The target was a SnoaL-like polyketide cyclase from Bacillota.

Target sequence: MNNKEIVTKFIVKGYNDNDYDEVIKLLSKDYYDHSPASARSDEEAIGILKIVENSFPDMKVEVLDLIEEKNKVVGRFKFSATHSKEYMGIKATNKQIQWEAIEIFHISNGKITESWGYWPDTEIRNKLIDIQNRL

Starting nanobody, numbered sequentially along the chain: EVQLVESGGGLVQPGGSLRLSCAASGFRIMPFDMSWVRQAPGKGLEWIGRIEVGGSTDYNPSLKSLVTISRDNSKNTLYLQMNSLRAEDTATYYCARDHVLERGALDIWGQGTTVTVSS

Computed backbone of the complex, before any changes:
């Protein structure tokens, strides 16, 4: 697998398929997610993905763009899900929500070693507040 | 060094209540499912229940009316509340971390705390 294929498989297996056996094979043991309060190992990454699955059981991700330079891949992704459980302090509204995110990945020896995730958390929360206010 | 340490065991009268604690060090409990297991003297291991990463709980059907599992991620601590205790609840109680991939497997164990239910 080339680096773009590794990142695509990580995103799709992790969010669409919740196939954690496949996900952990794509991560180094010392994988480090630079997002605030996120994973510090491959095992912790599985736990973080499970939090996301529990919050959004029907989540789907689409890979919109992939840019590669040497050992680095930058991806732009579109997520969609139903707000079926409490999220960001907002009680379930049962409405469909969507957002885009950008992540940077470093790959070494066919494994993801580090990542930086840029998710529009404030925008997501504001959308949920607006929805909640209209119910 | 990863470690789980249970506390709060002791002697309790039948009908009493007890809250056990399990302090984790060397790892954060937040991204893991966590379980309680017990072993009565001379018997095999009996799974009590699990609290999942998302906060949902799953209990052994024979014990679910007697126990409540909770966690406080900010204190890195797991709890077991037990009520209406009986002599048959006399056991060593262990907390454990669930394996991230193998459902039902437990990969880190505490050393246990003993609960004796006796008049």

All structures and effects on binding were computed predictions, and none was measured.

Round 1 made R28N in CDR1 and A105V in CDR3 of the starting nanobody, the first template. R28 had formed a salt bridge with target E44 and a hydrogen bond to the backbone of target S38, while A105 had no consistent contact. With these mutations in the binder, predicted binding went down, and the template was kept. N28 lay against target E44 and hydrogen-bonded to it, and binder P31 gained a contact with target I48, but binder L101 lost target D21. The new contacts may not have made up for that loss and the missing salt bridge.

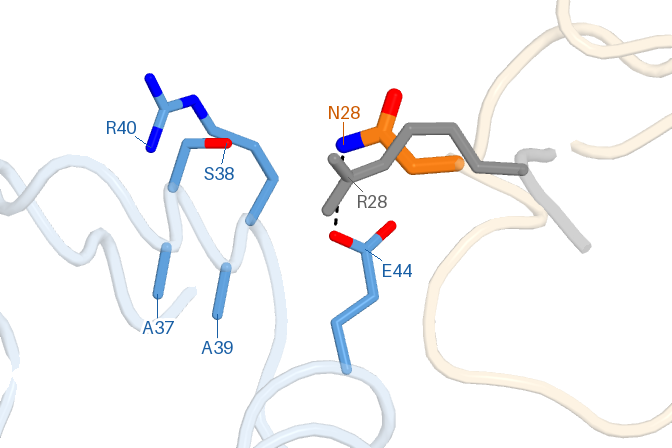
R28N near target S38 and E44, with the old side chain in gray, the new one in orange and target residues in blue. Here and below, any dashes link polar atoms that lie close in one sampled model; only those that persist from model to model count as bonds in the text.

Round 2 changed two CDR1 neighbours, with P31T and F32H. P31 had rested on target E44, and F32 on target E43 and E44. The short version was that predicted binding became much worse, so neither mutation was kept. The variant could not be placed reliably on the target. Both replacements were more polar, and perhaps less suited to covering the hydrocarbon stems of those glutamates.

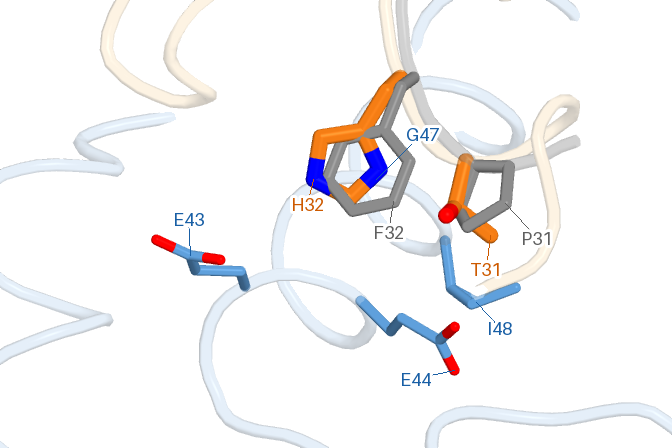
P31T and F32H beside target E43, E44, G47 and I48.

Round 3 paired P31N with L101V in CDR3. P31 had touched target E44, and L101 had sat against the target's helical residues Y20, D21 and I24. Taken as a whole, the variant was predicted to bind far less tightly than the template, and it was dropped. No dependable bound structure emerged. The shorter valine may have fallen short of the patch that leucine reached, though the polar asparagine could equally have been responsible.

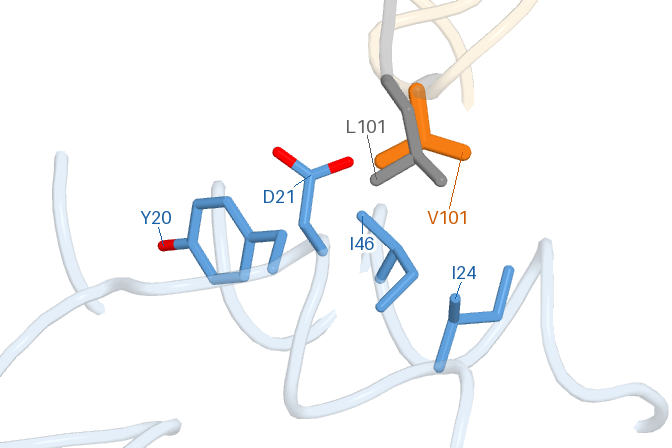
L101V, laid onto the template's pose, with target Y20, D21, I24 and I46.

Round 4 combined P31L with E102D in CDR3. P31 had reached only target E44, and E102 had no lasting contact. When these mutations were made, predicted binding went up sharply, and the variant became the template. L31 spread across target E44, G47 and I48, and binder R28 gained a hydrogen bond to the backbone of target A37. D102 made no regular contact. Glycine leaves a shallow hollow on a helix, and leucine plausibly filled the one at target G47 while meeting the hydrophobic I48. That made P31L the likelier cause, although it was not tested alone.

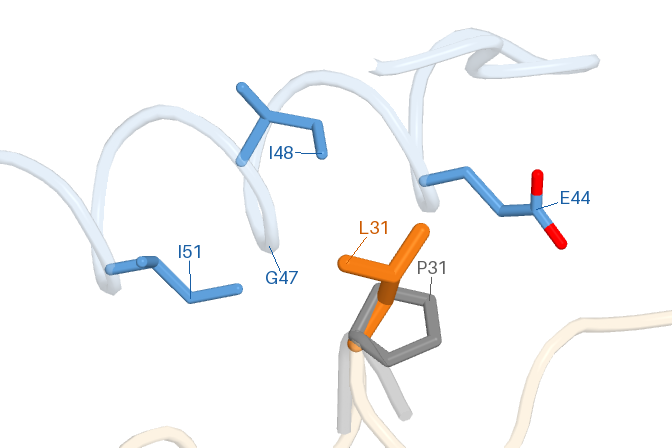
P31L with target E44, G47, I48 and I51.

Round 5 introduced F27G in CDR1 and V100L in CDR3. F27 had only grazed target E44, while V100 had leaned on target E43 and hydrogen-bonded through its backbone to target K50. In short, much worse binding was predicted, and the template stood. G27 and L100 kept those same contacts. Binder D33 gained a salt bridge with target K50, but binder F32 lost target E44. These shifts did not clearly explain so large a drop. Glycine may have loosened CDR1, or the longer leucine may have nudged the binder out of position.

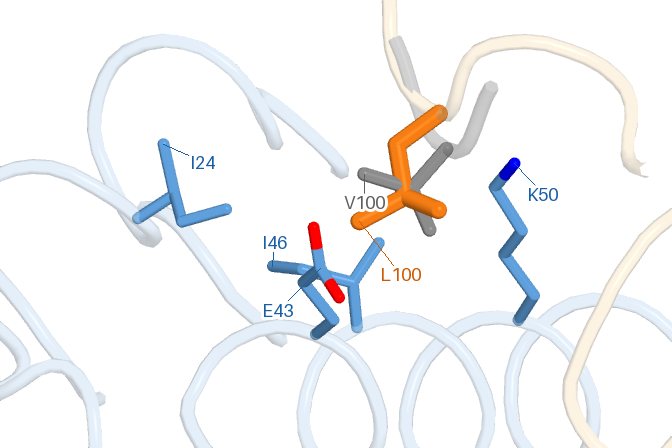
V100L with target I24, E43, I46 and K50.

Round 6 tested V53Y in CDR2 with L101K. V53 had lain against target K50 and I51, with a backbone hydrogen bond to target N54, and L101 had covered target Y20, D21 and I24. As a pair, the mutations were predicted to leave the binder far weaker than the template, and both were discarded. The modelled complex was too uncertain to give contacts. Tyrosine may have been too bulky for the valine's place, and lysine would have brought a charge to a largely hydrophobic patch, even with target D21 nearby.

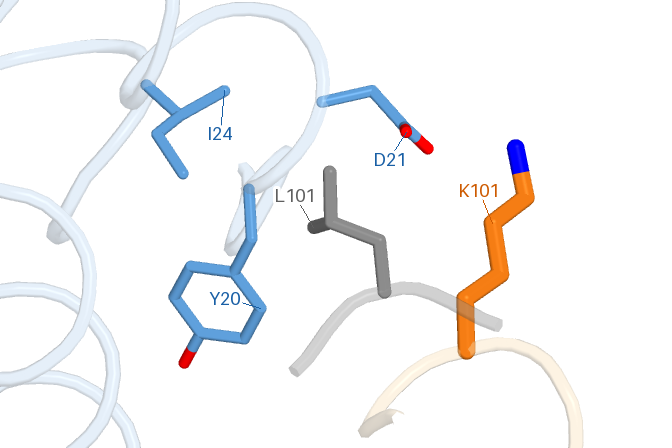
L101K, overlaid on the template's pose, with target Y20, D21 and I24.

Round 7 made R28S and A105V. In this template, R28 had hydrogen-bonded to the backbone of target A37 and S38 and had a backbone hydrogen bond with target E44, without its original salt bridge. A105 had no regular partner. With both mutations in place, predicted binding went up, and this variant became the template. S28 kept only the backbone bond to target E44, and V105 made no consistent contact, so the contacts did not explain the gain. A small serine may have been less costly to hold in place than a flexible arginine. A105V had also been in the weaker variant of round 1, and its own effect remained unknown.

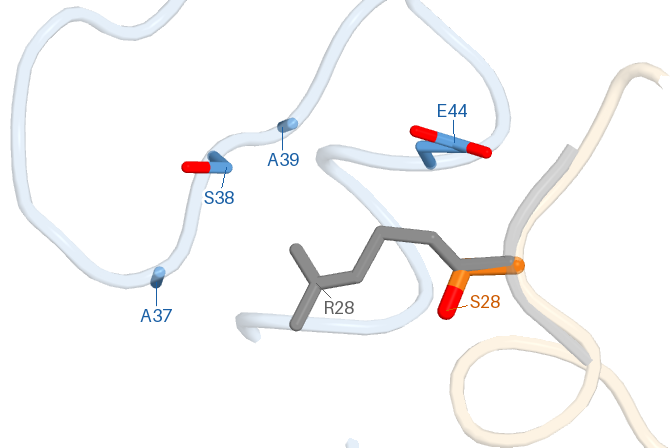
R28S with target A37, S38, A39 and E44.

Round 8 brought together M30W in CDR1 and V100D. M30 had just brushed target I51, while V100 had contacted target E43 and I46 and held its backbone bond to target K50. The short version was a prediction of much worse binding, which left the template unchanged. The variant found no well-defined position on the target. Aspartate would have put a negative charge beside target E43 and the nonpolar I46, a likely penalty, and the large tryptophan may have added crowding.

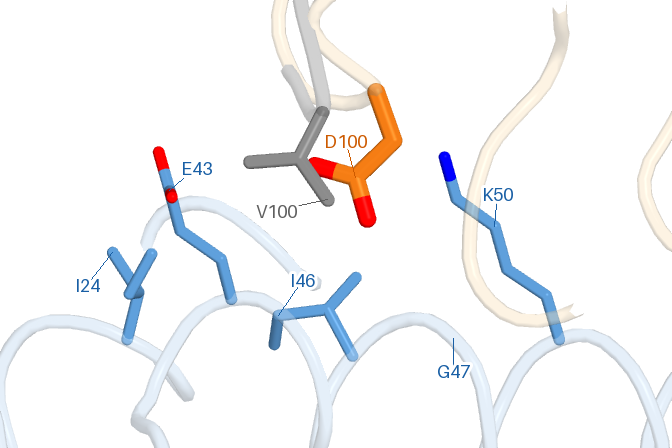
V100D, laid onto the template's pose, with target E43, I46 and K50.

Round 9 tried F32R with R97Y in CDR3. F32 had covered target E43 and E44, and R97 had formed a salt bridge with target E43. Taken together, these mutations were expected to make binding far less tight than the template's, and they were not kept. No trustworthy arrangement of the complex was found. Tyrosine could not replace the salt bridge, and a new arginine near the glutamates apparently did not compensate for giving up both that charge pair and the phenyl ring.

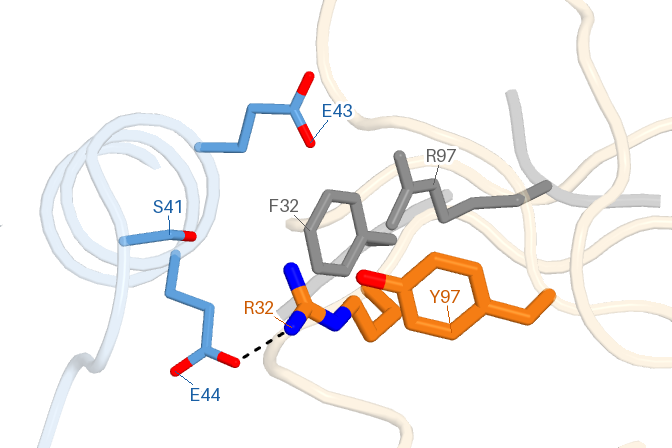
F32R and R97Y with target S41, E43 and E44.

Round 10 paired F32I with V53T. F32 had lain over target E43 and E44, and V53 had met target K50 and I51, with its backbone bonded to target N54. Once these mutations were made, predicted binding fell steeply, and the template was retained. The binder's placement was unresolved. Isoleucine is hydrophobic but lacks a flat ring, while threonine has valine's shape but adds a hydroxyl. The site may therefore have depended on shape at binder position 32, nonpolar character at 53, or both.

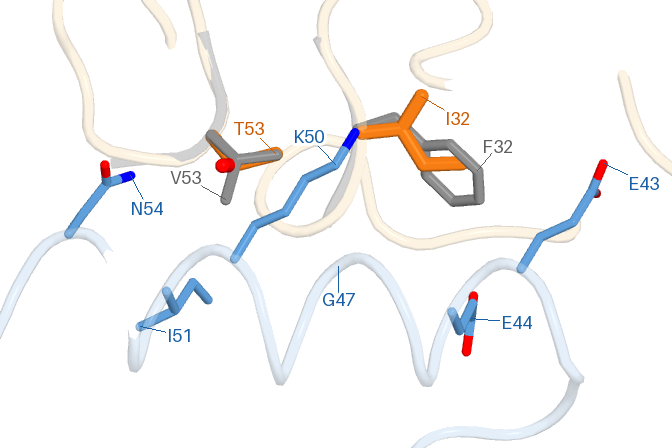
V53T and F32I, superimposed on the template's pose, with target E43, E44, K50, I51 and N54.

Round 11 made S28R and L31E. S28 had a backbone hydrogen bond with target E44, and L31 had nestled against target E44, G47 and I48. Put briefly, binding was predicted to be much worse, and the variant was set aside. There was no reliable complex to inspect. Glutamate at position 31 would have replaced a hydrophobic contact with a like charge next to target E44, which probably hurt, and the returning arginine may also have contributed.

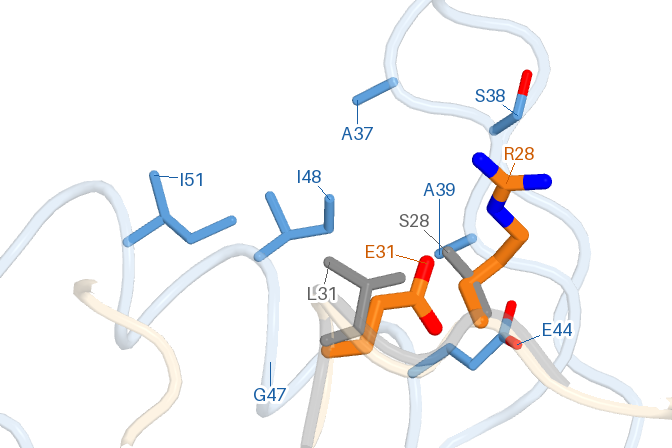
L31E and S28R, laid onto the template's pose, with target A37, S38, E44, G47 and I48.

Round 12 combined F27Y with L31K. F27 had made only glancing contact with target E44, whereas L31 had occupied the surface formed by target E44, G47 and I48. Overall, this variant was predicted to hold the target far less tightly than the template did, and it was rejected. Its binding mode could not be established. Lysine might have been expected to pair with target E44, but together with round 11 the result suggested that this spot preferred a nonpolar side chain to either charge. A cost from the added hydroxyl at position 27 could not be excluded.

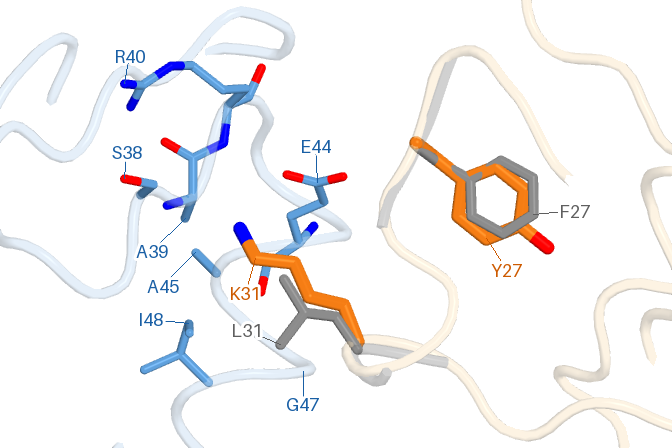
L31K and F27Y, overlaid on the template's pose, with target R40, E44, G47 and I48.

Round 13 introduced F32K and V100Y. F32 had rested against target E43 and E44, and V100 against target E43 and I46, with its backbone bonded to target K50. With these mutations in the binder, predicted binding dropped a long way, so the template stayed. The variant had no convincing bound position. As in round 9, a positive residue near the glutamates brought no evident benefit in place of the ring, and tyrosine may have been too large where the binder's backbone ran close to the target helix.

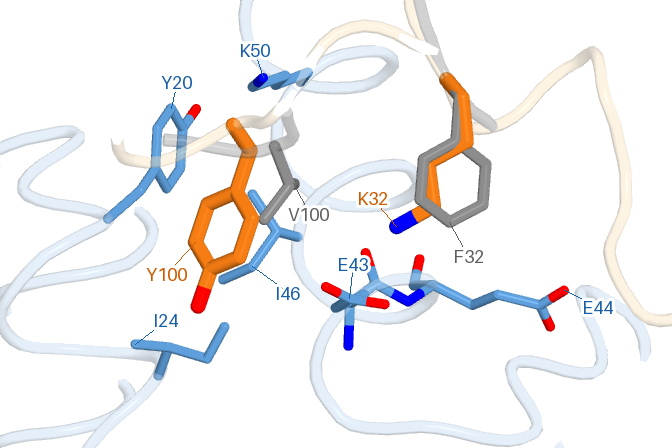
V100Y and F32K, laid onto the template's pose, with target E43, E44, I46 and K50.

Round 14 tested F27N with V53M. F27 had skimmed target E44, and V53 had touched target K50 and I51 while making its backbone bond to target N54. The short version for this pair was much worse predicted binding, and neither was carried forward. N27 still only skimmed target E44. M53 contacted target G47, K50 and I51, but the bond to N54 was gone, perhaps because the longer side chain displaced CDR2. As in round 5, removing F27 may also have deprived CDR1 of internal support.

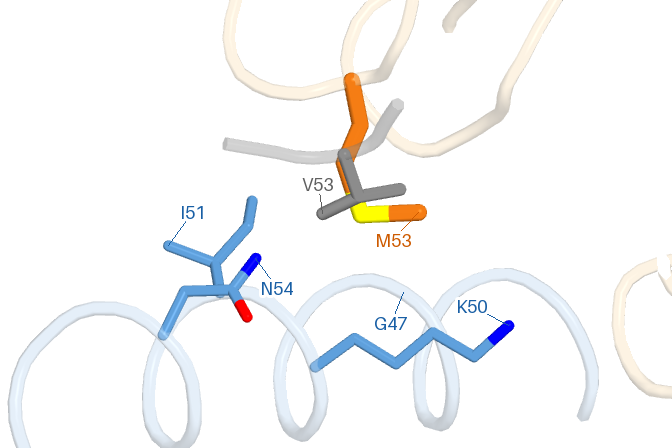
V53M with target G47, K50, I51 and N54.

Round 15 made L31N and F32Y. L31 had covered target E44, G47 and I48, and F32 had covered target E43 and E44. Taken as a whole, the variant was expected to bind much less tightly than the template, which was kept. The prediction did not settle on a bound structure. Asparagine is close to leucine in size but polar, and tyrosine adds a hydroxyl to the ring. Either could have buried a polar group without a suitable partner.

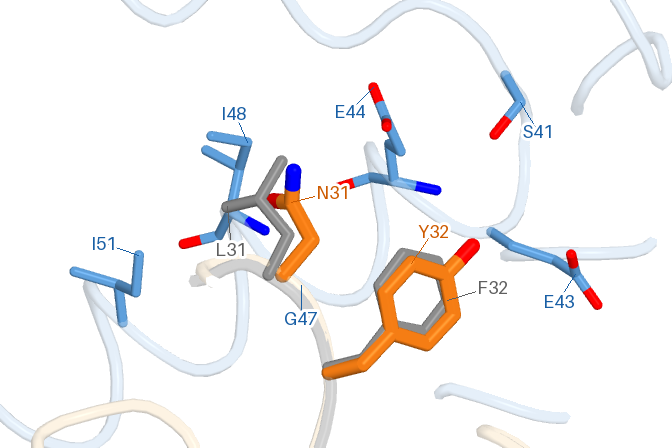
L31N and F32Y, superimposed on the template's pose, with target E43, E44, G47 and I48.

Round 16 restored two starting residues through S28R and L31P. S28 had held its backbone bond with target E44, and L31 had lain across target E44, G47 and I48. When both were changed, predicted binding went down sharply, and the template was left as it was. R28 regained its salt bridge with target E44 and its bond to the backbone of target S38. P31 touched target E44 and G47 but missed I48, which binder M30 now contacted. In line with round 4, leucine's fuller coverage of the helix seemed to be worth more than the salt bridge, though the two mutations were not separated.

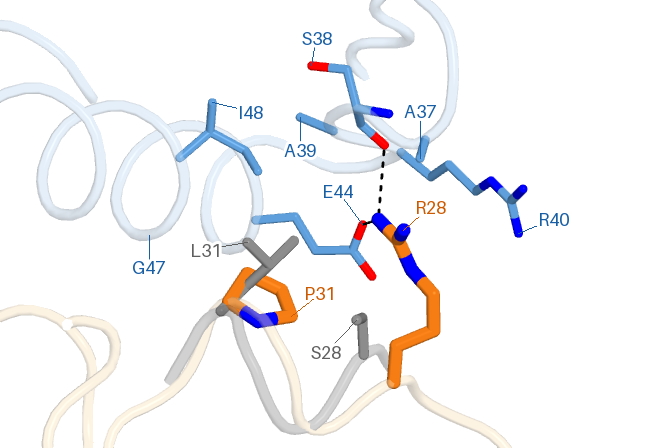
L31P and S28R with target S38, E44, G47 and I48.

The best design was the template from round 7, which carried R28S, P31L, E102D and A105V. It was predicted to bind far better than the starting nanobody, and its interface was modelled with confidence.

Final sequence: EVQLVESGGGLVQPGGSLRLSCAASGFSIMLFDMSWVRQAPGKGLEWIGRIEVGGSTDYNPSLKSLVTISRDNSKNTLYLQMNSLRAEDTATYYCARDHVLDRGVLDIWGQGTTVTVSS

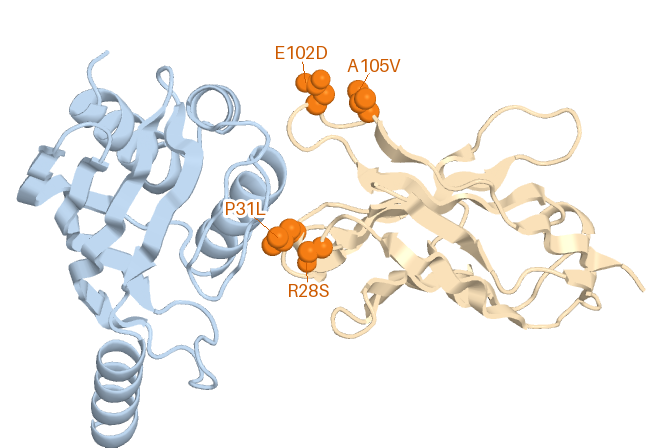
The whole final complex, with the target in pale blue, the binder in pale orange and the side chains that differ from the start as orange spheres.

On this target, the predictions favored closely fitted hydrophobic side chains on a helical surface, despite the charges there. In CDR1, that meant leucine at 31 over target E44, G47 and I48, and phenylalanine at 32 over target E43 and E44. Compact valines suited positions 53 and 100, the first against target K50 and I51 and the second against target E43 and I46, with backbone hydrogen bonds to target N54 and K50 respectively. Leucine at 101 covered target Y20, D21 and I24. Arginine at 97 supplied the salt bridge to target E43, whereas a small serine was enough at 28. Binder D107 remained close to the like charge of target E43 and was never varied.

The predictions disfavored variants with polar or charged residues at 31, any tested replacement of F32, larger or more polar residues at 53 and 100, or a shorter or charged residue at 101. Variants that replaced F27, M30 or R97 also fared poorly. Because every mutation came in a pair, these preferences were inferences, but they consistently argued against trading a fitted hydrophobic contact for a charge merely because an opposite charge lay nearby.